Redesigning an antibody against the actinorhodin acyl carrier protein

Our target was the acyl carrier protein of the Act minimal polyketide synthase from Actinomycetes, the small protein that carries the growing polyketide chain from one enzyme to the next. Its sequence is: MNTTMTIDELREILVACAGGGDDEDGLRGDISDVTFEELGYDSLALIETAARLRLDHDVVVPDEEIAQLRTPRDLLDRINSQIGV

The binder was an antibody Fv, one heavy-chain and one light-chain variable domain, each numbered sequentially from its own first residue. We began from this design: VH: EVQLQQSGAELARPGASVKLSCKASGYTFTKHNMQWVKQRPGQGLEWIGAINPETGKTRYIQNFKGKATLTADKSSSTAYMQLSSLASEDSAVYYCARVEYRGDEAMLAYWGQGTSVTVSS VL: DIVMTQSPASLSMAIGEKVTIRCITSTDIESKLNWYQQKPGEPPKLLISEGSIRKPGVPSRFSSSGYGTDFVFTIENMLSEDVADYYCLQTYNYPWTFGGGTKLEIK

The predicted pose of the binder on its target:
Amino acid sequence: MNTTMTIDELREILVACAGGGDDEDGLRGDISDVTFEELGYDSLALIETAARLRLDHDVVVPDEEIAQLRTPRDLLDRINSQIGV
Amino acid sequence: EVQLQQSGAELARPGASVKLSCKASGYTFTKHNMQWVKQRPGQGLEWIGAINPETGKTRYIQNFKGKATLTADKSSSTAYMQLSSLASEDSAVYYCARVEYRGDEAMLAYWGQGTSVTVSS
Amino acid sequence: DIVMTQSPASLSMAIGEKVTIRCITSTDIESKLNWYQQKPGEPPKLLISEGSIRKPGVPSRFSSSGYGTDFVFTIENMLSEDVADYYCLQTYNYPWTFGGGTKLEIK
């Protein structure tokens, strides 16, 4: 079992939380340092992402914390601090 | 500054149990998994397992299932490892260590000072 | 479990010589290999992460390269303070596994 999530795996989760595959084109390329605001993700979309992480990956990121994360890199680092256990 | 302060040396008889502690400071305890590593005298390093302090979930290498029990206390920012049914092969230094992540890379960057456990007849 | 074969098990080198330590993995672990130094009575110290990235404060005479299954750790111009045990660790998959270690001594 891989120890960590990759940026590509996180992309797939973010696409699912944005409501469909058509938005996948907006998340193509290196999104690691693009802000969630620039990617079109508001606090509510990030809270939905937190819920999916909890349900599907057993990773707990509190709503107040995930809403303050700025980039996919920040979120990935936070996910990986607890994934795989 | 991340610091991991481990409990003092333990002397135990065969068949007893000991509970080792690892108090974390300098970071938010519940946001990072805690790892445990064994080193017998004159031997190499052996990964025991990890705990997610937020959820209490654990993972162990097969050899330590039933031997080690990892727990965490959020209110005191302290991780614990209980070793049961102690035998001579359990005499070792035990380390706690916290992972630093960079993207999808993990590394044991922060280590406690180690706790010596001696099992004597 | 990923088997880590570290060689040599011990090595005696003169000051100023080049030290080479190798870690071979049983499966492809990409770059997810770390190198540790351990001196007597101390915990392991992380020197190099991600197969090649030196941690802050680690002298430039320490380096590592490799990807996949074959990794090499090098000390250029050995100094007396480099006497220690050295370990590789893979963090690609659980359970995490260490190499068997290399005891480095002064000749």
């Amino acid at each position: 079992m891989n120890t960590t999530m990759t940026i590509d795996e996180l992309r797939e989760i973010l696409v699912a939380c944005a409501g469909g595959g058509d938005d996948e084109d907006g998340l193509r390329g290196d999104i690691s340092d693009v802000t969630f605001e620039e990617l079109g993700y508001d606090s509510l979309a990030l809270i939905e992402t937190a819920a999916r992480l909890r349900l599907d990956h057993d990773v707990v990121v509190p709503d107040e914390e995930i809403a303050q994360l700025r980039t996919p890199r920040d979120l990935l680092d936070r996910i990986n601090s607890q994934i795989g256990v | 500054e991340v610091q991991l302060q481990q409990s003092g040396a333990e002397l135990a008889r065969p068949g007893a149990s000991v509970k080792l502690s690892c108090k974390a400071s300098g970071y938010t305890f519940t946001k990072h998994n805690m790892q445990w590593v064994k080193q017998r005298p004159g031997q190499g390093l052996e990964w025991i397992g990890a705990i997610n302090p937020e959820t209490g979930k654990t993972r162990y290498i097969q050899n330590f299932k039933g031997k080690a029990t990892l727990t965490a206390d959020k209110s005191s920012s302290t991780a614990y490892m209980q070793l049961s049914s102690l035998a001579s092969e359990d005499s070792a230094v035990y380390y706690c260590a916290r992972v630093e992540y960079r993207g999808d890379e993990a590394m044991l960057a922060y280590w406690g000072q180690g706790t010596s456990v001696t099992v004597s007849s | 479990d990923i088997v880590m074969t570290q060689s040599p098990a011990s090595l005696s080198m003169a000051i100023g010589e080049k030290v080479t330590i190798r870690c071979i993995t049983s499966t492809d672990i990409e770059s997810k290999l770390n190198w540790y130094q351990q001196k007597p009575g101390e915990p392991p110290k992380l020197l190099i992460s991600e197969g090649s990235i030196r941690k802050p404060g680690v002298p430039s005479r320490f380096s590592s390269s490799g990807y996949g299954t074959d990794f090499v750790f090098t000390i250029e111009n050995m100094l007396s303070e480099d006497v220690a045990d050295y370990y590789c660790l893979q963090t690609y998959n659980y359970p995490w596994t260490f190499g068997g270690g290399t005891k480095l001594e002064i000749k």

The modelled site combined several pieces of the target: its N-terminal residues M1 to T4, the loop around D58, V60 and P62, the helix residue E65, and the C-terminal stretch from L76 to V85. In the starting model, heavy-chain K31 paired its charge with the target's E65, heavy-chain N33 and N52 hydrogen-bonded near the target's C-terminus, and heavy-chain Y101 lay against T4, N80 and S81. The light chain mostly held the N-terminal residues. Every gain, loss or neutral result I describe is a computed estimate, as are the structures; nothing was measured. Each mutant was compared with the parent, meaning the best design up to that point.

The first mutant combined heavy-chain Y101D and G103L with light-chain N93A, and its predicted consequence was that binding worsened. In the parent, Y101 packed on the target's T4, N80 and S81, while N93 packed on M1 and hydrogen-bonded to the backbone of N2. The mutant had no reliably modelled interface. A likely contributor was the exchange of a broad aromatic ring for a small, charged D101, but three replacements came together, so none can be blamed alone. The parent stayed.

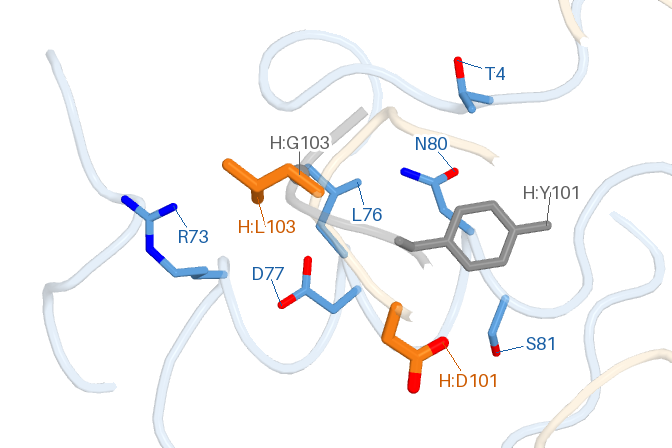
Heavy-chain Y101D and G103L near target residues T4, D77, N80 and S81, with the old side chains in gray, the new ones in orange and the target in blue. The close-ups each come from a single predicted structure, whose polar contacts are dashed; the description keeps to bonds found in a majority of the models.

According to the structural model, heavy-chain A50P, N52S and Y101W together decreased binding to the target. N52 had hydrogen-bonded to Q82 and packed on V85; A50 had only brushed V85. None of the new contacts could be placed with confidence. S52 is shorter than N52, so it may have reached Q82 less well, though the shared result cannot separate that from the other two replacements. The parent was kept.

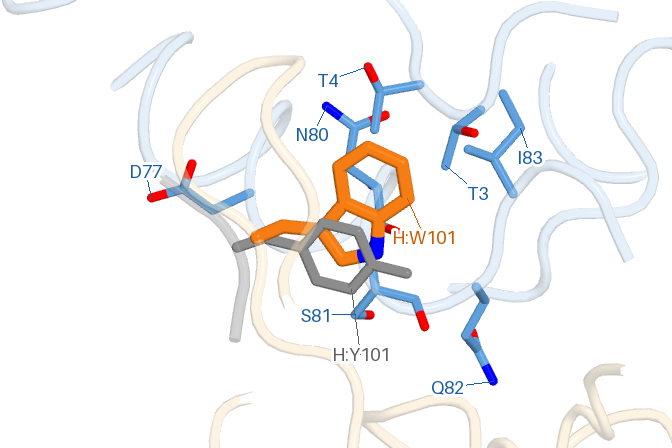
Heavy-chain Y101W, laid onto the earlier design's pose, near target residues T4, N80, S81 and Q82.

Under heavy-chain N33D, T55D and K57R, predicted affinity for the target went down. N33 had bonded to S81 backbone to backbone, and its side chain had reached the backbone of Q82. T55 sat at the edge of D58, and K57 formed a salt bridge with that same aspartate. K57R preserved the positive charge, whereas T55D brought a negative charge toward D58, which plausibly caused repulsion. The mutant's own interface was too uncertain to confirm it, and we went back to the parent.

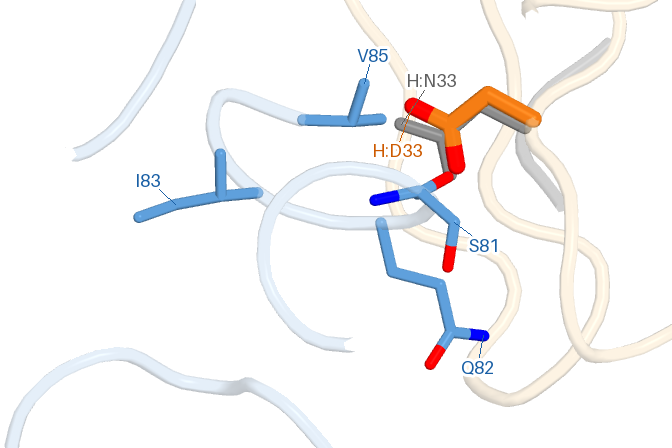
Heavy-chain N33D, laid onto the earlier design's pose, near target residues S81, Q82, I83 and V85.

Judged against the parent, heavy-chain K31Y, N33L and A106P together conferred diminished predicted binding. K31 had packed on E65 and R78 and paired its charge with E65, and A106 had made only slight contact with T3 and T4. L33 cannot form the side-chain hydrogen bond that N33 made to the backbone of Q82, which may have contributed. With no dependable model of the mutant's contacts, the three effects remained tangled. The parent carried on.

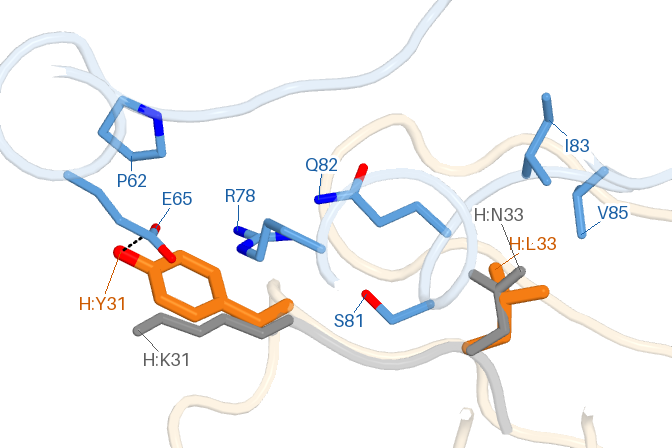
Heavy-chain K31Y and N33L near target residues E65, R78, S81, Q82 and V85.

Due to heavy-chain K31Y and E54L, the interaction was predicted to be undermined. K31 again gave up its salt bridge with E65, and E54, which had packed on V60, became a greasy leucine. On paper L54 could still have covered V60, and the modelled interface was too unsure to show what happened. The contacts don't explain this one, and the parent remained.

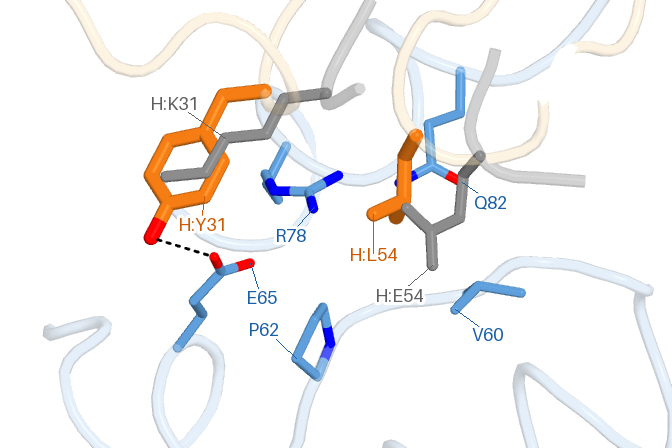
Heavy-chain K31Y and E54L near target residues V60, P62, E65 and R78.

The next variant carried heavy-chain K31Q, N33D and N52W; its predicted affinity decreased relative to the parent. All three positions had been making polar contacts: K31 with E65, N33 with S81 and Q82, and N52 with Q82. W52 is far bulkier than N52 and may not have fitted in its place. Again no trustworthy set of new contacts emerged, so that is only a suspicion, and the parent was unchanged.

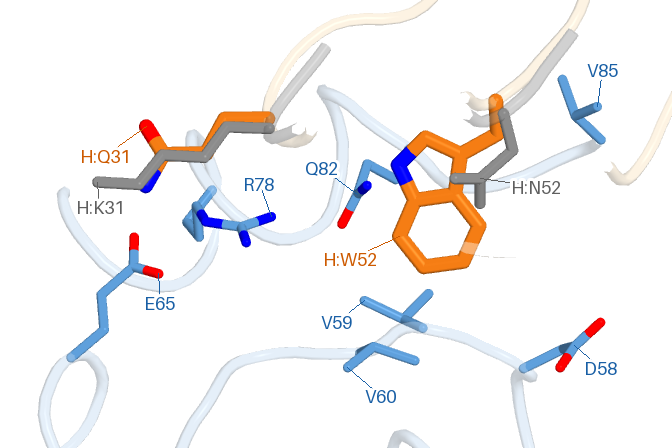
Heavy-chain K31Q and N52W, laid onto the earlier design's pose, near target residues D58, V60, E65, Q82 and V85.

Then came heavy-chain K31Y, T58S and V99L, whose consequence for binding was a predicted improvement. Y31 packed on E65 and R78 as K31 had, and replaced the salt bridge with a hydrogen bond to E65. S58 still only grazed V85, and L99 came within marginal reach of S81, where V99 had no steady contact. K57 lost its packing on D58, and Y101 exchanged its side-chain bond to N80 for a backbone bond to S81. Perhaps the aromatic ring covered this patch well without needing a charge. Y31 had been present in two weaker mutants, so the company it kept evidently mattered. This triple mutant became the parent.

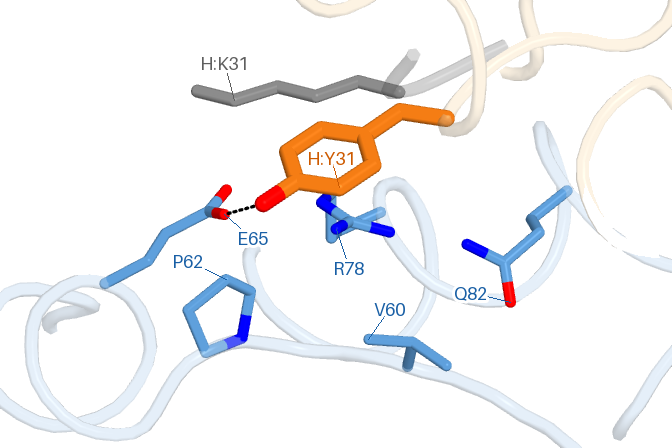
Heavy-chain K31Y near target residues V60, E65, R78 and Q82.

According to the structural model, heavy-chain N33Y with I51A decreased binding to the target by a large margin. N33 was still bonded to S81 backbone to backbone, and its side chain now reached the backbone of I83; I51 merely skimmed V85. Neither new residue had a reliable position. Y33 is much larger than N33, and crowding is a reasonable inference, but I51A came along with it. The parent held its place.

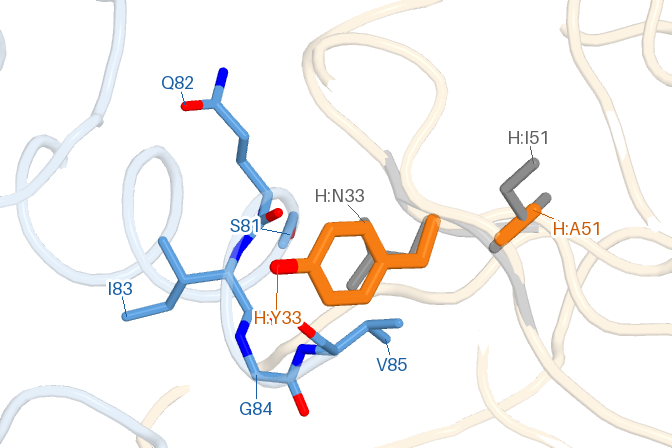
Heavy-chain N33Y and I51A, laid onto the earlier design's pose, near target residues S81, Q82, I83 and V85.

Under heavy-chain R102S, a single replacement, predicted affinity for the target went down. R102 had only a glancing contact with D77, and S102 could not be placed confidently. Losing a positive charge near an aspartate may have cost some attraction, although so slight a contact hardly accounts for the whole result. We kept the parent.

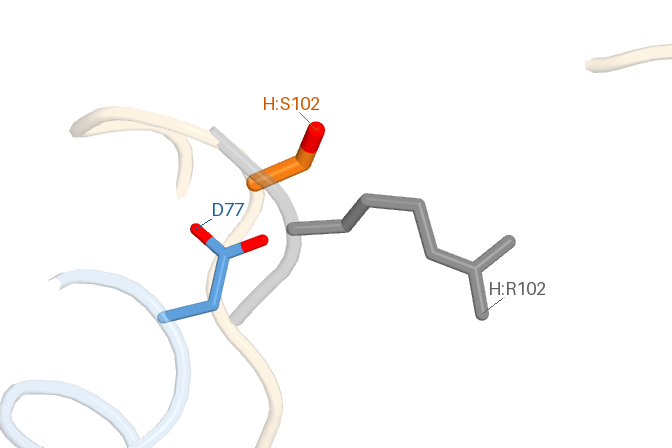
Heavy-chain R102S near target residue D77.

Judged against the parent, heavy-chain Y31W with T55K conferred improved predicted binding. W31 kept the hydrogen bond to E65 and the packing on E65 and R78, and added L69. K55, where T55 had no steady contact, formed a salt bridge with D58, hydrogen-bonded to the backbone of D58 and V85, and packed on V60. N52 also gained a bond to the backbone of V85. One flaw appeared: E54 now packed on P62 but sat near the like-charged E65. The new charge pair with D58 probably helped, though the two replacements were not separated. This mutant became the parent.

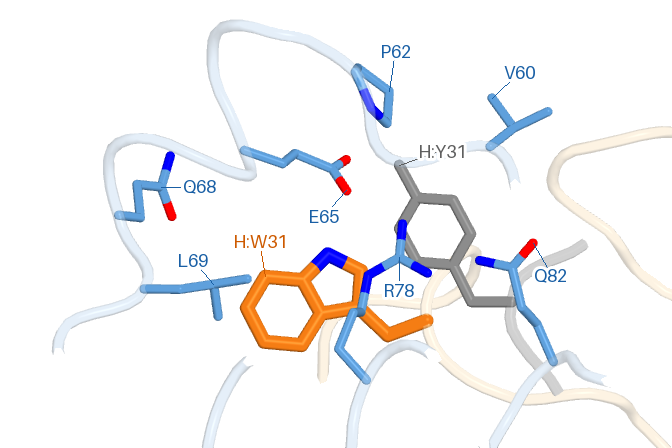
Heavy-chain Y31W near target residues V60, P62, E65, L69 and R78.

Due to heavy-chain G103R, the interaction was predicted to be essentially undisturbed. G103 had offered a backbone hydrogen bond to D77, and R103 kept it. The new side chain also formed a salt bridge with the target's D33 and packed on the target's R73, whose charge matches its own. Attraction to one and repulsion from the other may have cancelled out. With no predicted gain, the parent stayed.

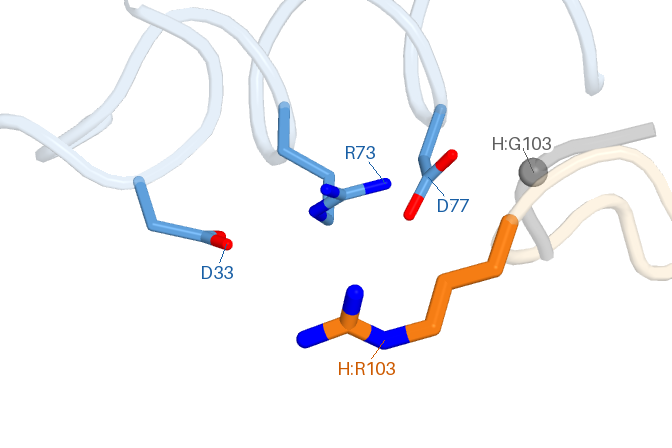
Heavy-chain G103R near target residues D33, R73 and D77.

Another variant combined heavy-chain K55S, L99K and G103M, and its predicted affinity decreased relative to the parent. S55 lost every steady contact K55 had made, including the salt bridge with D58. K99 still packed on S81 and gained bonds to the backbone of N80 and I83, while M103 only grazed R73. Y101 lost its backbone bond to S81, and light-chain N93 its packing on M1. Losing the charge pair at D58 is a plausible part of the cost, though not an isolated one. The parent was retained.

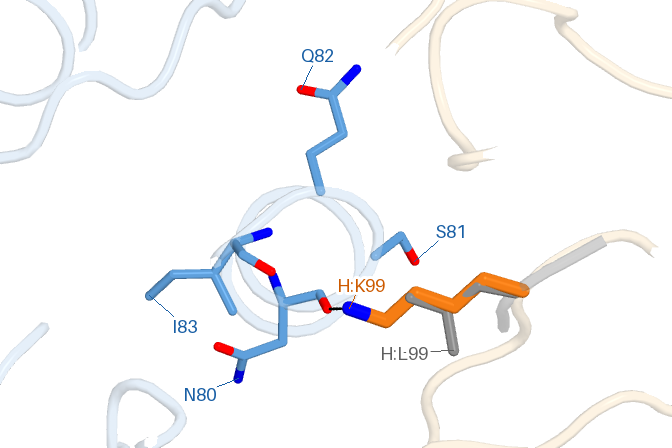
Heavy-chain L99K near target residues N80, S81, Q82 and I83.

The pair of heavy-chain replacements I51L and Y101F came next, and binding was predicted to hold. F101 kept the packing on T4 and N80 and the backbone bond to S81; L51, like I51, barely met V85. K57 lost its packing on V85. The ring at 101 seemed to matter more than its hydroxyl, at least in this pairing. The parent went forward as before.

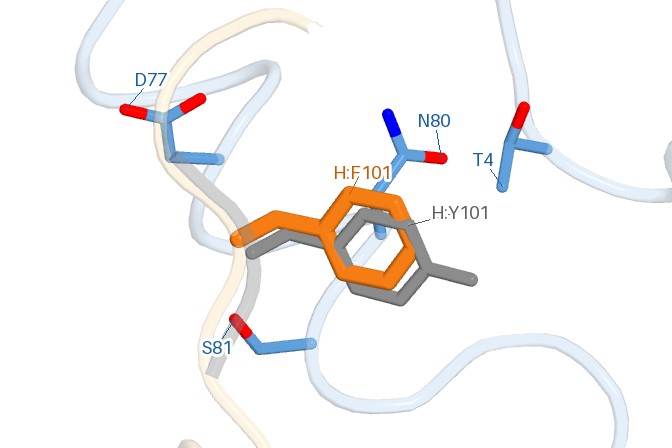
Heavy-chain Y101F near target residues T4, D77, N80 and S81.

According to the structural model, heavy-chain K55E alone decreased binding to the target. E55 still packed on V60, but the salt bridge with D58 gave way to two negative charges side by side. N33 and N52 also lost their bonds to the backbone of I83 and V85, while T30 gained bonds to E65 and Q82. Charge repulsion at D58 is the simplest inference, and here no other replacement clouded it. The parent kept K55.

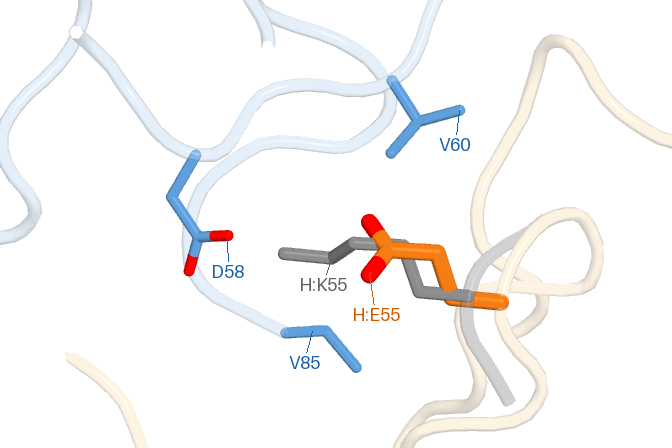
Heavy-chain K55E near target residues D58, V60 and V85.

Under heavy-chain A106L, again a single replacement, predicted affinity for the target went up by a large margin. A106 had no steady contact, whereas L106 packed on T4 and I83. Around it, Y101 added packing on L76 and D77, and light-chain Y94 gained a hydrogen bond to the backbone of I83. W31 gave up its packing on E65 and L69, and K57 its packing on V85. A larger nonpolar side chain probably filled space that alanine left open. This mutant became the parent.

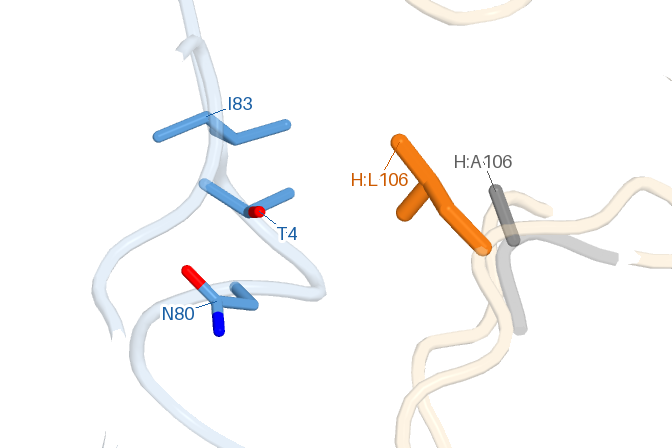
Heavy-chain A106L near target residues T4, N80 and I83.

Judged against the parent, heavy-chain N33L and G103P with light-chain Y94F conferred greatly diminished predicted binding. N33 had been bonding to the backbone of S81, Q82 and I83, and Y94 to that of I83; G103 had only a faint contact with D77. L33 and F94 both lack the polar groups behind those side-chain bonds, a likely handicap, but the mutant's interface could not be modelled confidently and the shares are unknown. The parent survived.

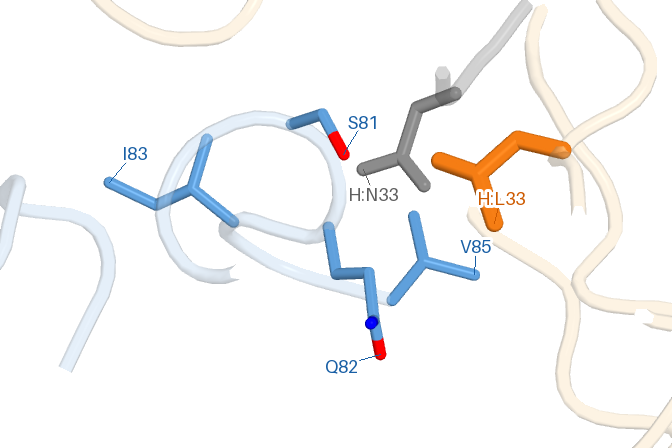
Heavy-chain N33L near target residues S81, Q82, I83 and V85.

Due to heavy-chain W31Y, E54V and L99I, the interaction was predicted to be undermined. Y31 packed on E65 and R78 but lost the hydrogen bond to E65. V54 kept its packing on V60 and P62 and removed the like charge near E65, and I99 still packed on S81. H32 gained a bond to S81, and Y94 packing on I83, yet Y101 lost L76 and its backbone bond to S81. The lost hydrogen bonds may have outweighed the charge relief. We stayed with the parent.

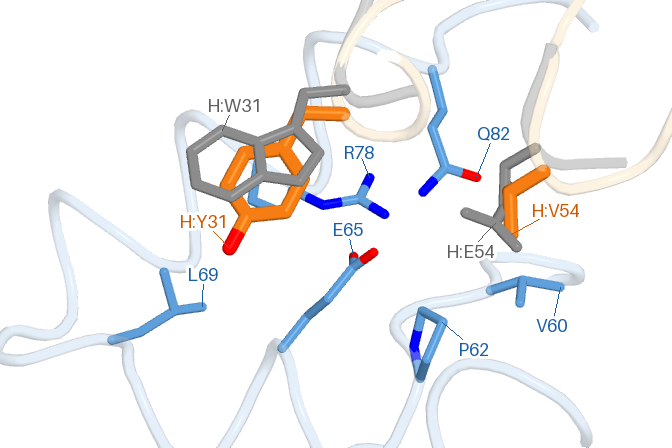
Heavy-chain W31Y and E54V near target residues V60, P62, E65 and R78.

The variant with light-chain N93I alone had a predicted affinity that matched the parent's. N93 had only brushed M1, and I93 only brushed N2; W31 regained some packing on E65. With so little contact before or after, the nature of this side chain probably mattered little. The parent was not replaced.

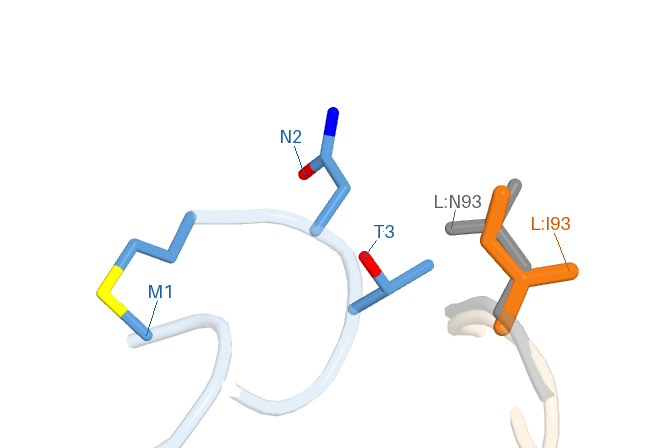
Light-chain N93I near target residues M1, N2 and T3.

So the best design overall was the A106L mutant, which differed from the start by heavy-chain K31W, T55K, T58S, V99L and A106L. Its binding was predicted to be far better than the starting design's. Its sequence is: VH: EVQLQQSGAELARPGASVKLSCKASGYTFTWHNMQWVKQRPGQGLEWIGAINPEKGKSRYIQNFKGKATLTADKSSSTAYMQLSSLASEDSAVYYCARLEYRGDELMLAYWGQGTSVTVSS VL: DIVMTQSPASLSMAIGEKVTIRCITSTDIESKLNWYQQKPGEPPKLLISEGSIRKPGVPSRFSSSGYGTDFVFTIENMLSEDVADYYCLQTYNYPWTFGGGTKLEIK

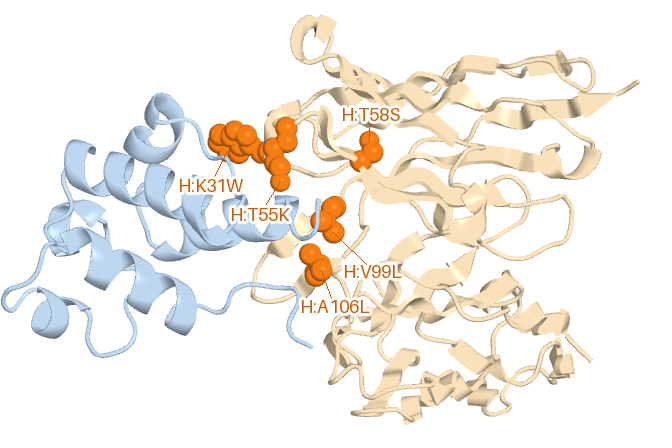
The whole final complex, with the target in pale blue, the binder in pale orange, and the side chains that differ from the start as orange spheres.

What, then, did the predictions say this target wants from a binder? The clearest answers came from single replacements. Heavy-chain 106 favored a sizeable nonpolar side chain, L, against T4 and I83. Heavy-chain 55 favored a positive charge facing D58; E was worse there, and D and S also appeared in weaker mutants. R102 was worth keeping, even though its contact was slight.

Other lessons carry more doubt. Heavy-chain 31 seemed to suit an aromatic residue that could also hydrogen-bond to E65, with W in the best design, but its replacements always came in company. Heavy-chain N33 and N52 bonded to the target's C-terminal stretch, and every mutant that changed either was predicted to be weaker; polar N is the safer choice at both, though neither was tested alone. Heavy-chain 101 favored an aromatic ring, with Y or F tolerated, while W and D appeared only in weaker mutants. Light-chain Y94 is best left as it is, given its bond to I83, although F94 was never isolated.

By contrast, heavy-chain G103R and light-chain N93I made no predicted difference, so those positions look more forgiving, at least to those residues. Above all, the predictions favored avoiding negative charge opposite D58, and avoiding the loss of hydrogen bonds along the stretch from S81 to V85.